# Shaping a nanobody against a DUF971 protein

The target is a DUF971 domain-containing protein from Phycisphaerae, possibly a single domain of it. Its site consists mainly of two stretches of strand, with adjoining loop and helix residues. The binder is a nanobody, with recognition loops CDR1, CDR2 and CDR3.

Target sequence: MTHPAPTDIKAKRADGVLQITWPDGRVVCYPFKGIRIACACASCVDEFTGKRLLDPASIPDDIGIESMALVGAYAVRIRWTDGHDTGLYTWERLRSISGCGDA

Starting binder: QVQLVESGGGLVRTGGSLRLSCAASGSISSDNLMKWYRQAPGLQREWIATIYNSGGVYYASSVEGRFTGSRENEETVYLYLNNLEPEDTAVYYCEVYDFDEMPDYWGQGTQVTVSS

This is the structural model for those sequences.
Amino acid sequence: MTHPAPTDIKAKRADGVLQITWPDGRVVCYPFKGIRIACACASCVDEFTGKRLLDPASIPDDIGIESMALVGAYAVRIRWTDGHDTGLYTWERLRSISGCGDA
Amino acid sequence: QVQLVESGGGLVRTGGSLRLSCAASGSISSDNLMKWYRQAPGLQREWIATIYNSGGVYYASSVEGRFTGSRENEETVYLYLNNLEPEDTAVYYCEVYDFDEMPDYWGQGTQVTVSS
Repeated sequence: MTHPAPTDIKAKRADGVLQITWPDGRVVCYPFKGIRIACACASCVDEFTGKRLLDPASIPDDIGIESMALVGAYAVRIRWTDGHDTGLYTWERLRSISGCGDA
Repeated sequence: QVQLVESGGGLVRTGGSLRLSCAASGSISSDNLMKWYRQAPGLQREWIATIYNSGGVYYASSVEGRFTGSRENEETVYLYLNNLEPEDTAVYYCEVYDFDEMPDYWGQGTQVTVSS
């Protein structure tokens, strides 16, 4: 089964989190740095070995989101303030990332 | 810079139907979520529906099966309210969250009143 899309998505720049409301009603806040480090694109992860190419220490603590774009019905692409814009995040991937849930 | 105008509210009897409209003006990217909320007197604002630009629509359980959302284009969505009950009486609001620069815009609302 394809994972259903969120019912709400908002980047809260002042708090440094992407806030997602999932269809079951859970509201999860994802710190920007955690999402950025979890990028699975070919620049960040070796497609054959699965080894992380991205050094997490190279990502600033104040990394932000410049913009987002919806990709079909299954993902969001994020443009980051470090210039990285090749990251595609499926709803399944986002749901699997550890959040700092306040709700 | 973006203005949202809701319309189509009114007074209807229990079991009646209405169509609400939300129209955005100004510059809005094709990557947006348009959402419907409602607020009854003395209650917190309630999420009702989210309409993706791709046409996917998601509903709160309180209205699923009775309300239908649709998108005409990137600036205009509808909410069809069927089998209305007095508990549906509220001001209905439209919101757009534009993924470019990520602004959040709200309309002024349209009143729906359901009499018994």

Numbering is sequential along each chain and follows no antibody scheme. All structures and binding outcomes here come from prediction, not measurement. Each candidate carries swaps in the binder and is compared with the parent, the best design so far.

## 1. K35L and Y58R

The binder carrying K35L and Y58R is predicted to underperform the parent badly. In the parent, Lys35 in CDR1 forms a salt bridge with target Asp8, and Tyr58 in CDR2 rests against target Ala5. Leucine cannot pair with a charge, and arginine replaces a ring with a flexible, charged chain. Either could explain why no reliable pose emerges.

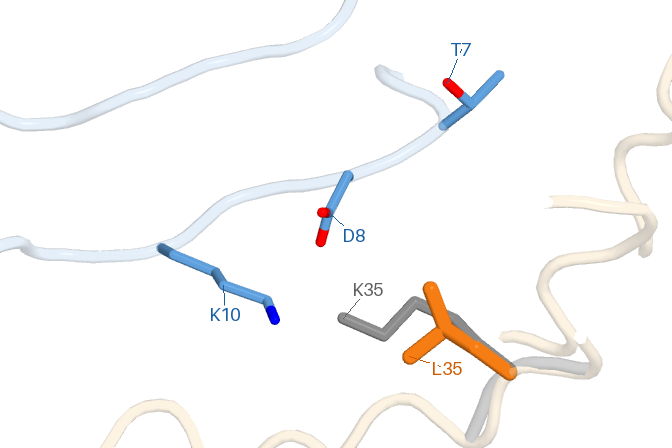
K35L laid onto the parent's pose near target Asp8 and Lys10, with the old side chain gray, the new one orange and target residues blue. These views use one predicted model apiece and draw its polar contacts as dashes; the text counts only contacts that most of the models share.

## 2. M102L

M102L likely makes the nanobody a much looser binder. Met102 in CDR3 nestles among target Ala11, Arg13, Ile65 and Met68. Leucine is also hydrophobic but branched, and may fit poorly with the surrounding sequence as it stands. Its own contacts are uncertain.

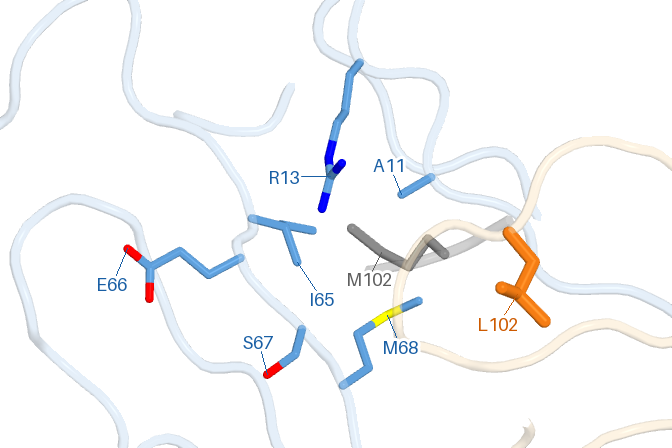
M102L laid onto the parent's pose among target Ala11, Arg13, Ile65 and Met68.

## 3. S54V

S54V merits a look because it improves predicted binding. Both side chains at this CDR2 position only graze target Gly72 and Ala73, and binder Leu33 loses its contact with target Ile9. Valine may suit this small, nonpolar patch, but the contacts do not explain the gain. This candidate becomes the parent.

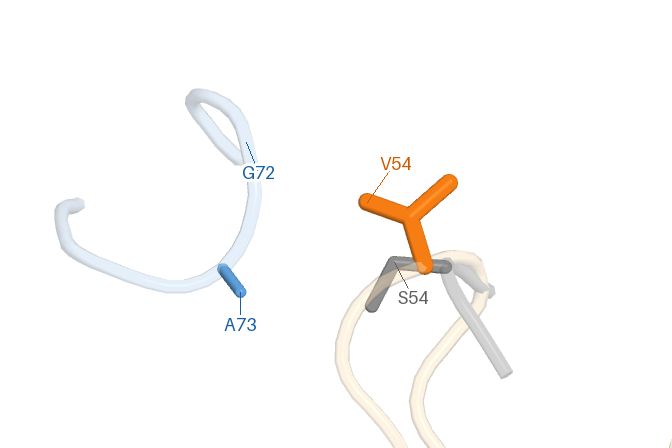
S54V beside target Gly72 and Ala73.

## 4. N32L and V54S

Once N32L and V54S are in the sequence, predicted affinity is far lower. Asn32 in CDR1 only brushes target Leu70, and the second swap undoes the previous gain. No dependable pose forms, and such light contacts leave the size of the loss unexplained.

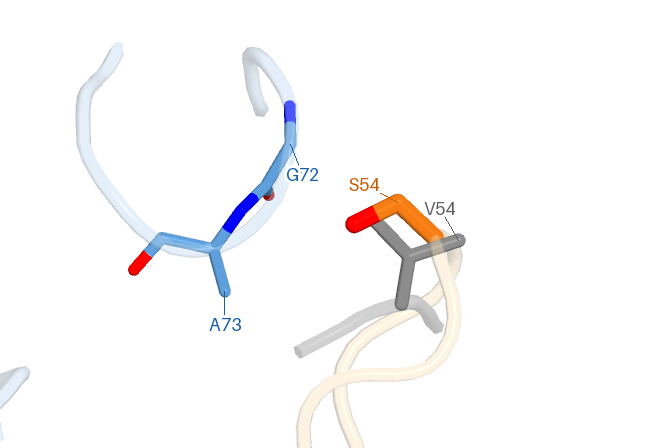
V54S beside target Gly72 and Ala73.

## 5. T50K and E101W

Modelled engagement by the T50K and E101W candidate wanes sharply. Thr50 in CDR2 lies against target Thr7 and hydrogen-bonds to its backbone, while Glu101 in CDR3 just reaches target Arg13. A long lysine could disrupt the close threonine pairing, although the bulky tryptophan may also contribute.

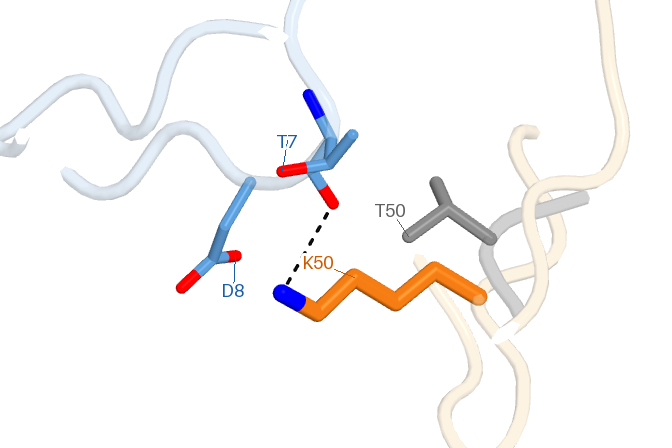
T50K near target Thr7 and Asp8.

## 6. D31V and V54N

With D31V and V54N, the binder is expected to fall far short of the parent. Asp31 in CDR1 contacts target Ala69 and hydrogen-bonds to the backbone of target Leu70. Valine has no polar side-chain group, while asparagine makes position 54 polar again. Without a trustworthy pose, their effects cannot be separated.

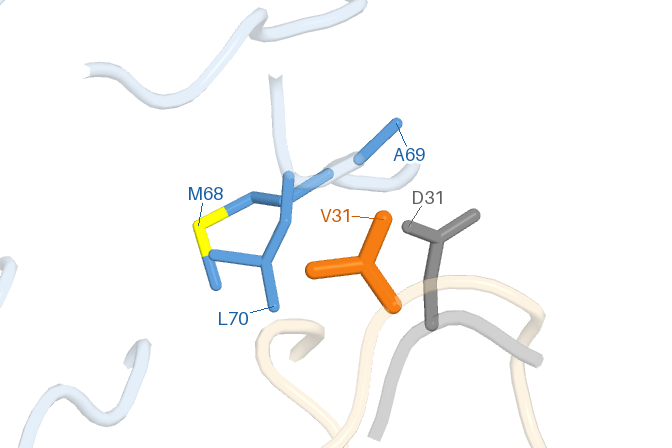
D31V laid onto the parent's pose near target Ala69 and Leu70.

## 7. D31N and K35R

D31N and K35R probably loosen binding greatly. Both are conservative: asparagine keeps the shape of Asp31, and arginine keeps the charge that pairs with target Asp8. Yet no convincing complex forms, suggesting that exact charge or geometry matters at one or both positions.

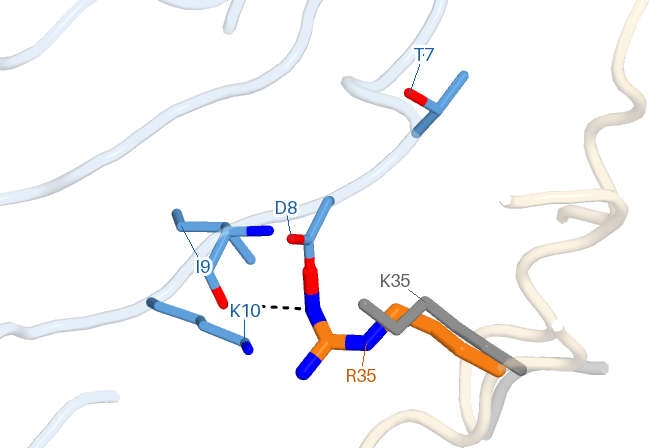
K35R near target Asp8 and Lys10.

## 8. N32G and T50S

N32G with T50S is of interest because it severely impairs predicted binding. Serine keeps the hydroxyl of Thr50 but lacks a methyl group to set against target Thr7, and glycine may make CDR1 more flexible. The pose is unresolved, so both explanations remain tentative.

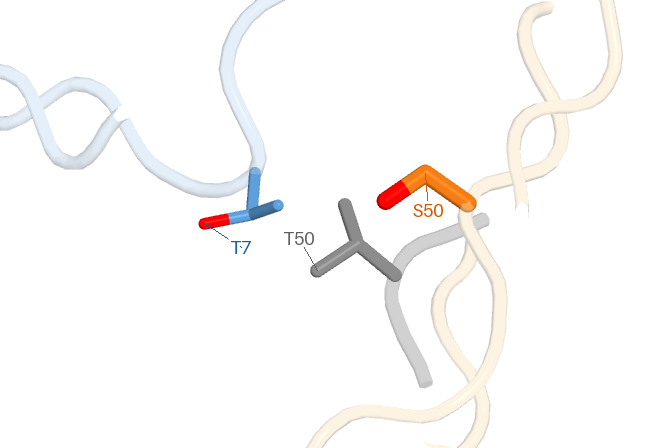
T50S beside target Thr7.

## 9. E101Y

With E101Y in place, computed affinity is about unchanged. Tyrosine, like glutamate, merely skims target Arg13, so the negative charge appears dispensable. Binder Tyr97 gains contact with target Met68, while binder Asp31 loses its hydrogen bond to target Leu70. The parent is retained.

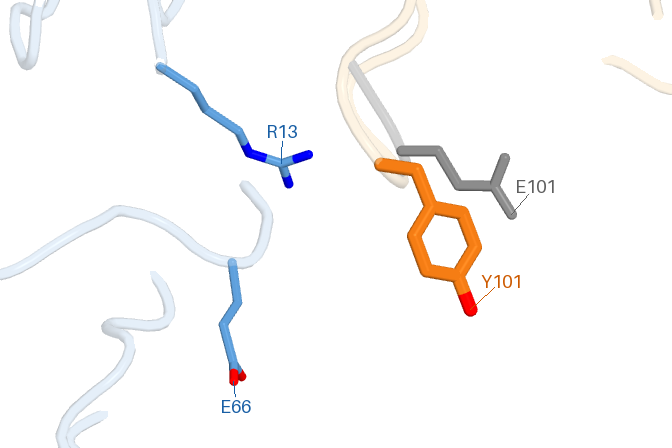
E101Y near target Arg13 and Glu66.

## 10. L33Q and Y97Q

Predicted engagement by the L33Q and Y97Q candidate drops steeply. In the parent, Leu33 in CDR1 touches target Asp8, while Tyr97 in CDR3 lies along target Lys10 and hydrogen-bonds to the backbone of target Ala11. The glutamines remove hydrophobic surface at both positions, a possible reason no clear pose survives.

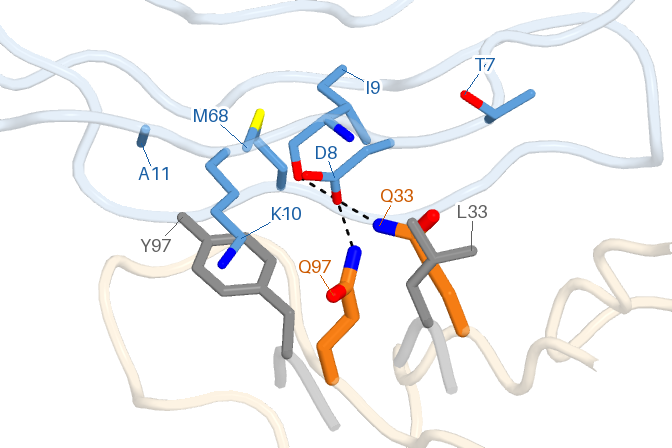
L33Q and Y97Q near target Asp8, Lys10 and Ala11.

## 11. Y58L and Y97A

The binder bearing Y58L and Y97A is predicted to do much worse than the parent. Tyr58 covers target Ala5 and Thr7, and leucine offers a smaller surface. Alanine removes both the ring and the hydroxyl of Tyr97. The lack of a credible pose suggests that at least one tyrosine matters.

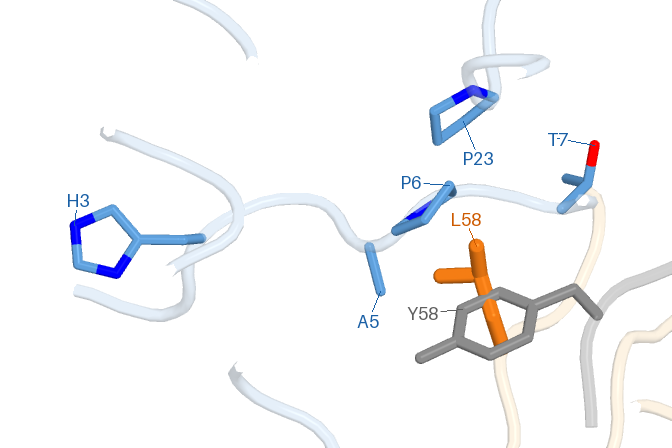
Y58L near target Ala5, Pro6 and Thr7.

## 12. D100G

D100G likely leaves binding neither tighter nor looser. This CDR3 position sits at the fringe of target Glu66, Ser67 and Met68 with either residue. Binder Tyr97 and Phe99 gain contacts with target Met68 and Val76, respectively, but binder Asp31 loses its hydrogen bond. The parent stays.

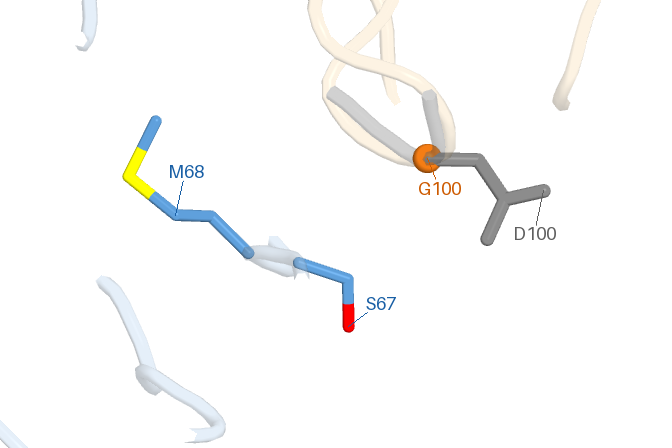
D100G beside target Ser67 and Met68.

## 13. E101Y and M102L

E101Y with M102L deserves attention because it improves predicted binding. Tyr101 now leans on target Glu66 and makes backbone hydrogen bonds with target Arg13 and Ser67. Leu102 keeps the methionine's contacts with target Arg13, Ile65 and Glu66, but gives up Ala11, Ser67 and Met68.

E101Y alone was neutral, and M102L was very unfavorable before Val54 arrived, so the effects appear to depend on neighboring sequence, perhaps through loop shape. Both swaps enter the parent.

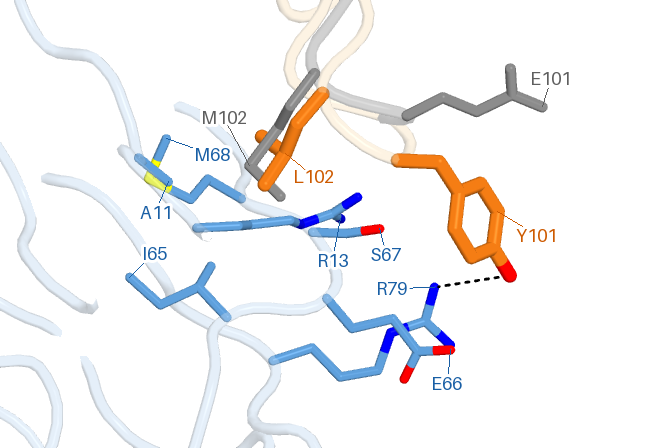
E101Y and M102L near target Arg13, Ile65, Glu66 and Ser67.

## 14. N53S and V54S

After N53S and V54S, expected affinity is about the same. In CDR2, Ser53 brushes target Leu70, where asparagine made no steady contact. Ser54 only grazes target Gly72, which valine pressed against, and binder Tyr58 loses a hydrogen bond to target Ala5. Valine thus seems dispensable in this combination, but the parent is kept.

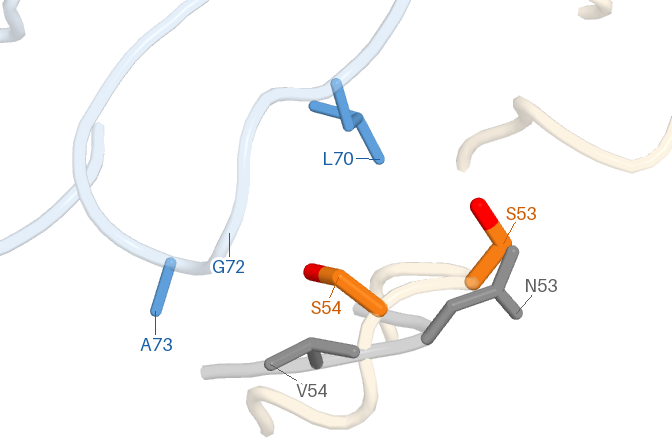
N53S and V54S near target Leu70, Gly72 and Ala73.

## 15. Y52F and Y101V

Computed engagement by the Y52F and Y101V candidate weakens greatly. Tyr52 in CDR2 contacts target Ala5 and Leu70 and hydrogen-bonds to the backbone of target Pro6. Phenylalanine lacks its hydroxyl, while valine at 101 could disturb the CDR3 arrangement beside target Glu66. Either might account for the unsettled pose.

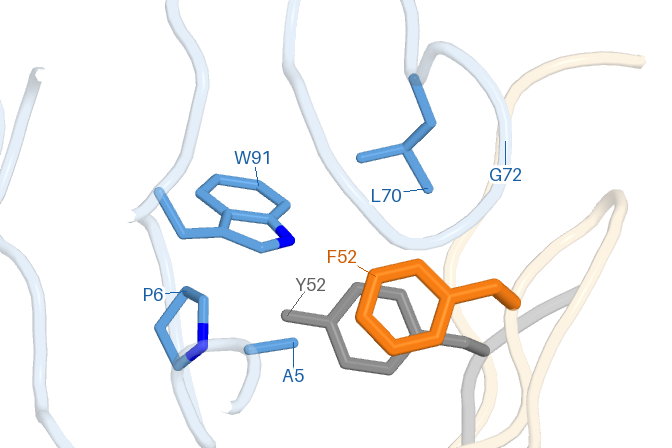
Y52F near target Ala5, Pro6 and Leu70.

## 16. D100G and P103R

The binder carrying D100G and P103R is predicted to outperform the parent. Gly100 stays peripheral, and neither proline nor arginine at 103 steadily contacts the target. Binder Leu102, however, gains target Ala11 and Met68, while binder Tyr101 gives up its Glu66 contact and Arg13 hydrogen bond. Adding glycine and removing proline may free CDR3 to seat the leucine more fully. Both swaps are carried forward.

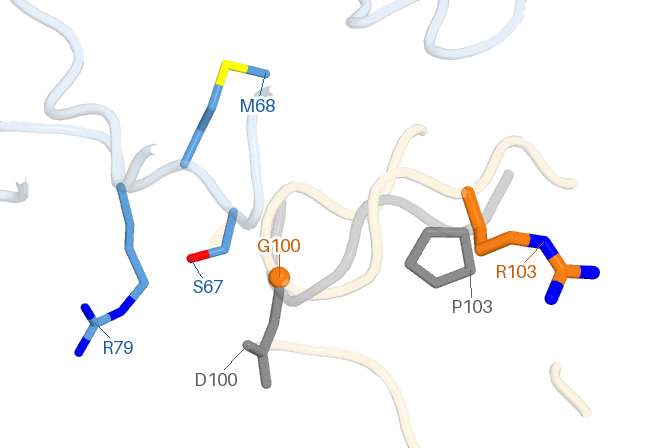
D100G and P103R, with target Ser67, Met68 and Arg79.

## 17. S30D and N53S

S30D and N53S likely leave binding much as it was. Position 30 in CDR1 makes no lasting contact, and position 53 stays marginal to target Leu70. Binder Leu33 and Tyr52 pick up target Asp8 and Trp91, respectively, while binder Phe99 loses target Ala69. The parent stands.

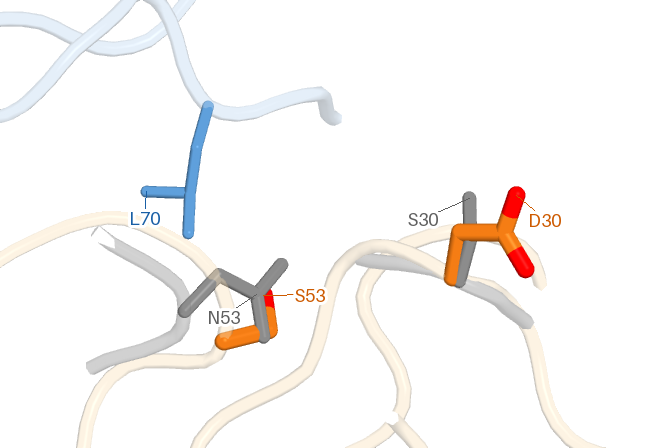
S30D and N53S, with target Leu70.

## 18. T50I and Y58A

T50I with Y58A is instructive because it strongly impairs predicted binding. Isoleucine still touches target Thr7 but loses threonine's hydrogen bond, and Ala58 no longer reaches target Ala5. Binder Asn53 gains target Leu70, but binder Tyr52 loses it, and binder Lys35 stops packing against target Asp8. The two swaps may together unseat this edge of the interface.

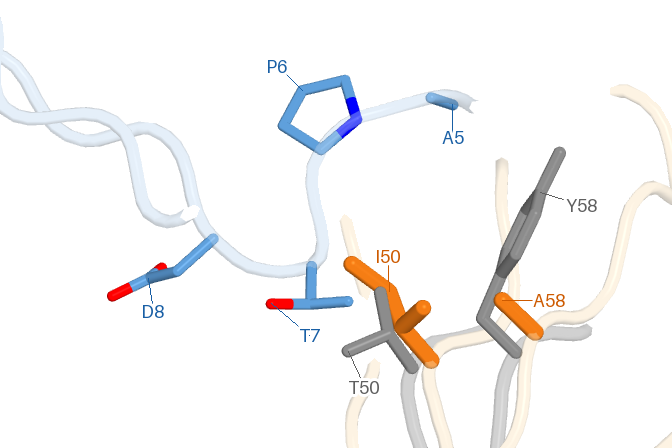
T50I and Y58A near target Ala5, Thr7 and Asp8.

## The final design

Candidate 16 is the best overall, carrying S54V, D100G, E101Y, M102L and P103R. It is predicted to bind far better than the starting design, with moderate confidence in the interface.

Final binder: QVQLVESGGGLVRTGGSLRLSCAASGSISSDNLMKWYRQAPGLQREWIATIYNVGGVYYASSVEGRFTGSRENEETVYLYLNNLEPEDTAVYYCEVYDFGYLRDYWGQGTQVTVSS

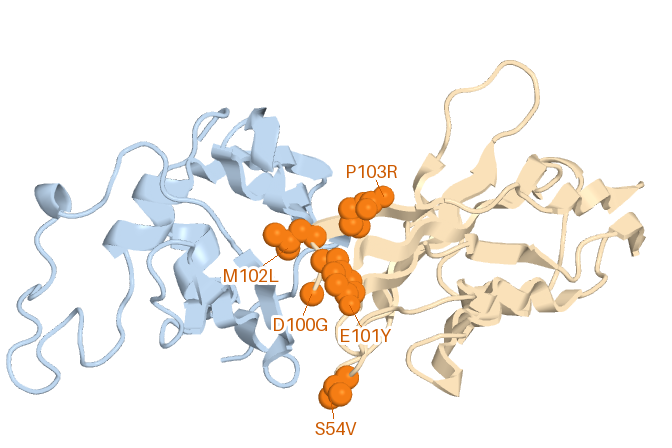
The final complex, with the target pale blue, the binder pale orange and side chains that differ from the start as orange spheres.

## What this target wants

The predictions favor complementary charges along the target's first strand: binder Lys35 for target Asp8, and binder Glu95 and Asp104 for target Lys10. They also favor polar groups that reach the target backbone, with binder Asp31, Thr50, Tyr52 and Tyr97 bonding to target Leu70, Thr7, Pro6 and Ala11, respectively.

Aromatic and hydrophobic side chains supply the packing. Binder Trp47 meets target Thr7, and binder Tyr58 covers target Ala5. Binder Phe99, never varied, spans target Ile9 and Met68 through Leu70, while binder Leu102 sits among target Ala11, Arg13, Ile65 and Met68. That leucine is favored alongside Tyr101, and further with Gly100 and Arg103. Binder positions 30 and 53 appear tolerant, and valine's advantage at 54 depends on context.

The predictions argue against replacing Asp31, Lys35, Thr50 or the tyrosines at 52, 58 and 97, even conservatively, and against altering Asn32 or Leu33. Each was changed only in a pair of swaps, however, so its individual importance remains an inference.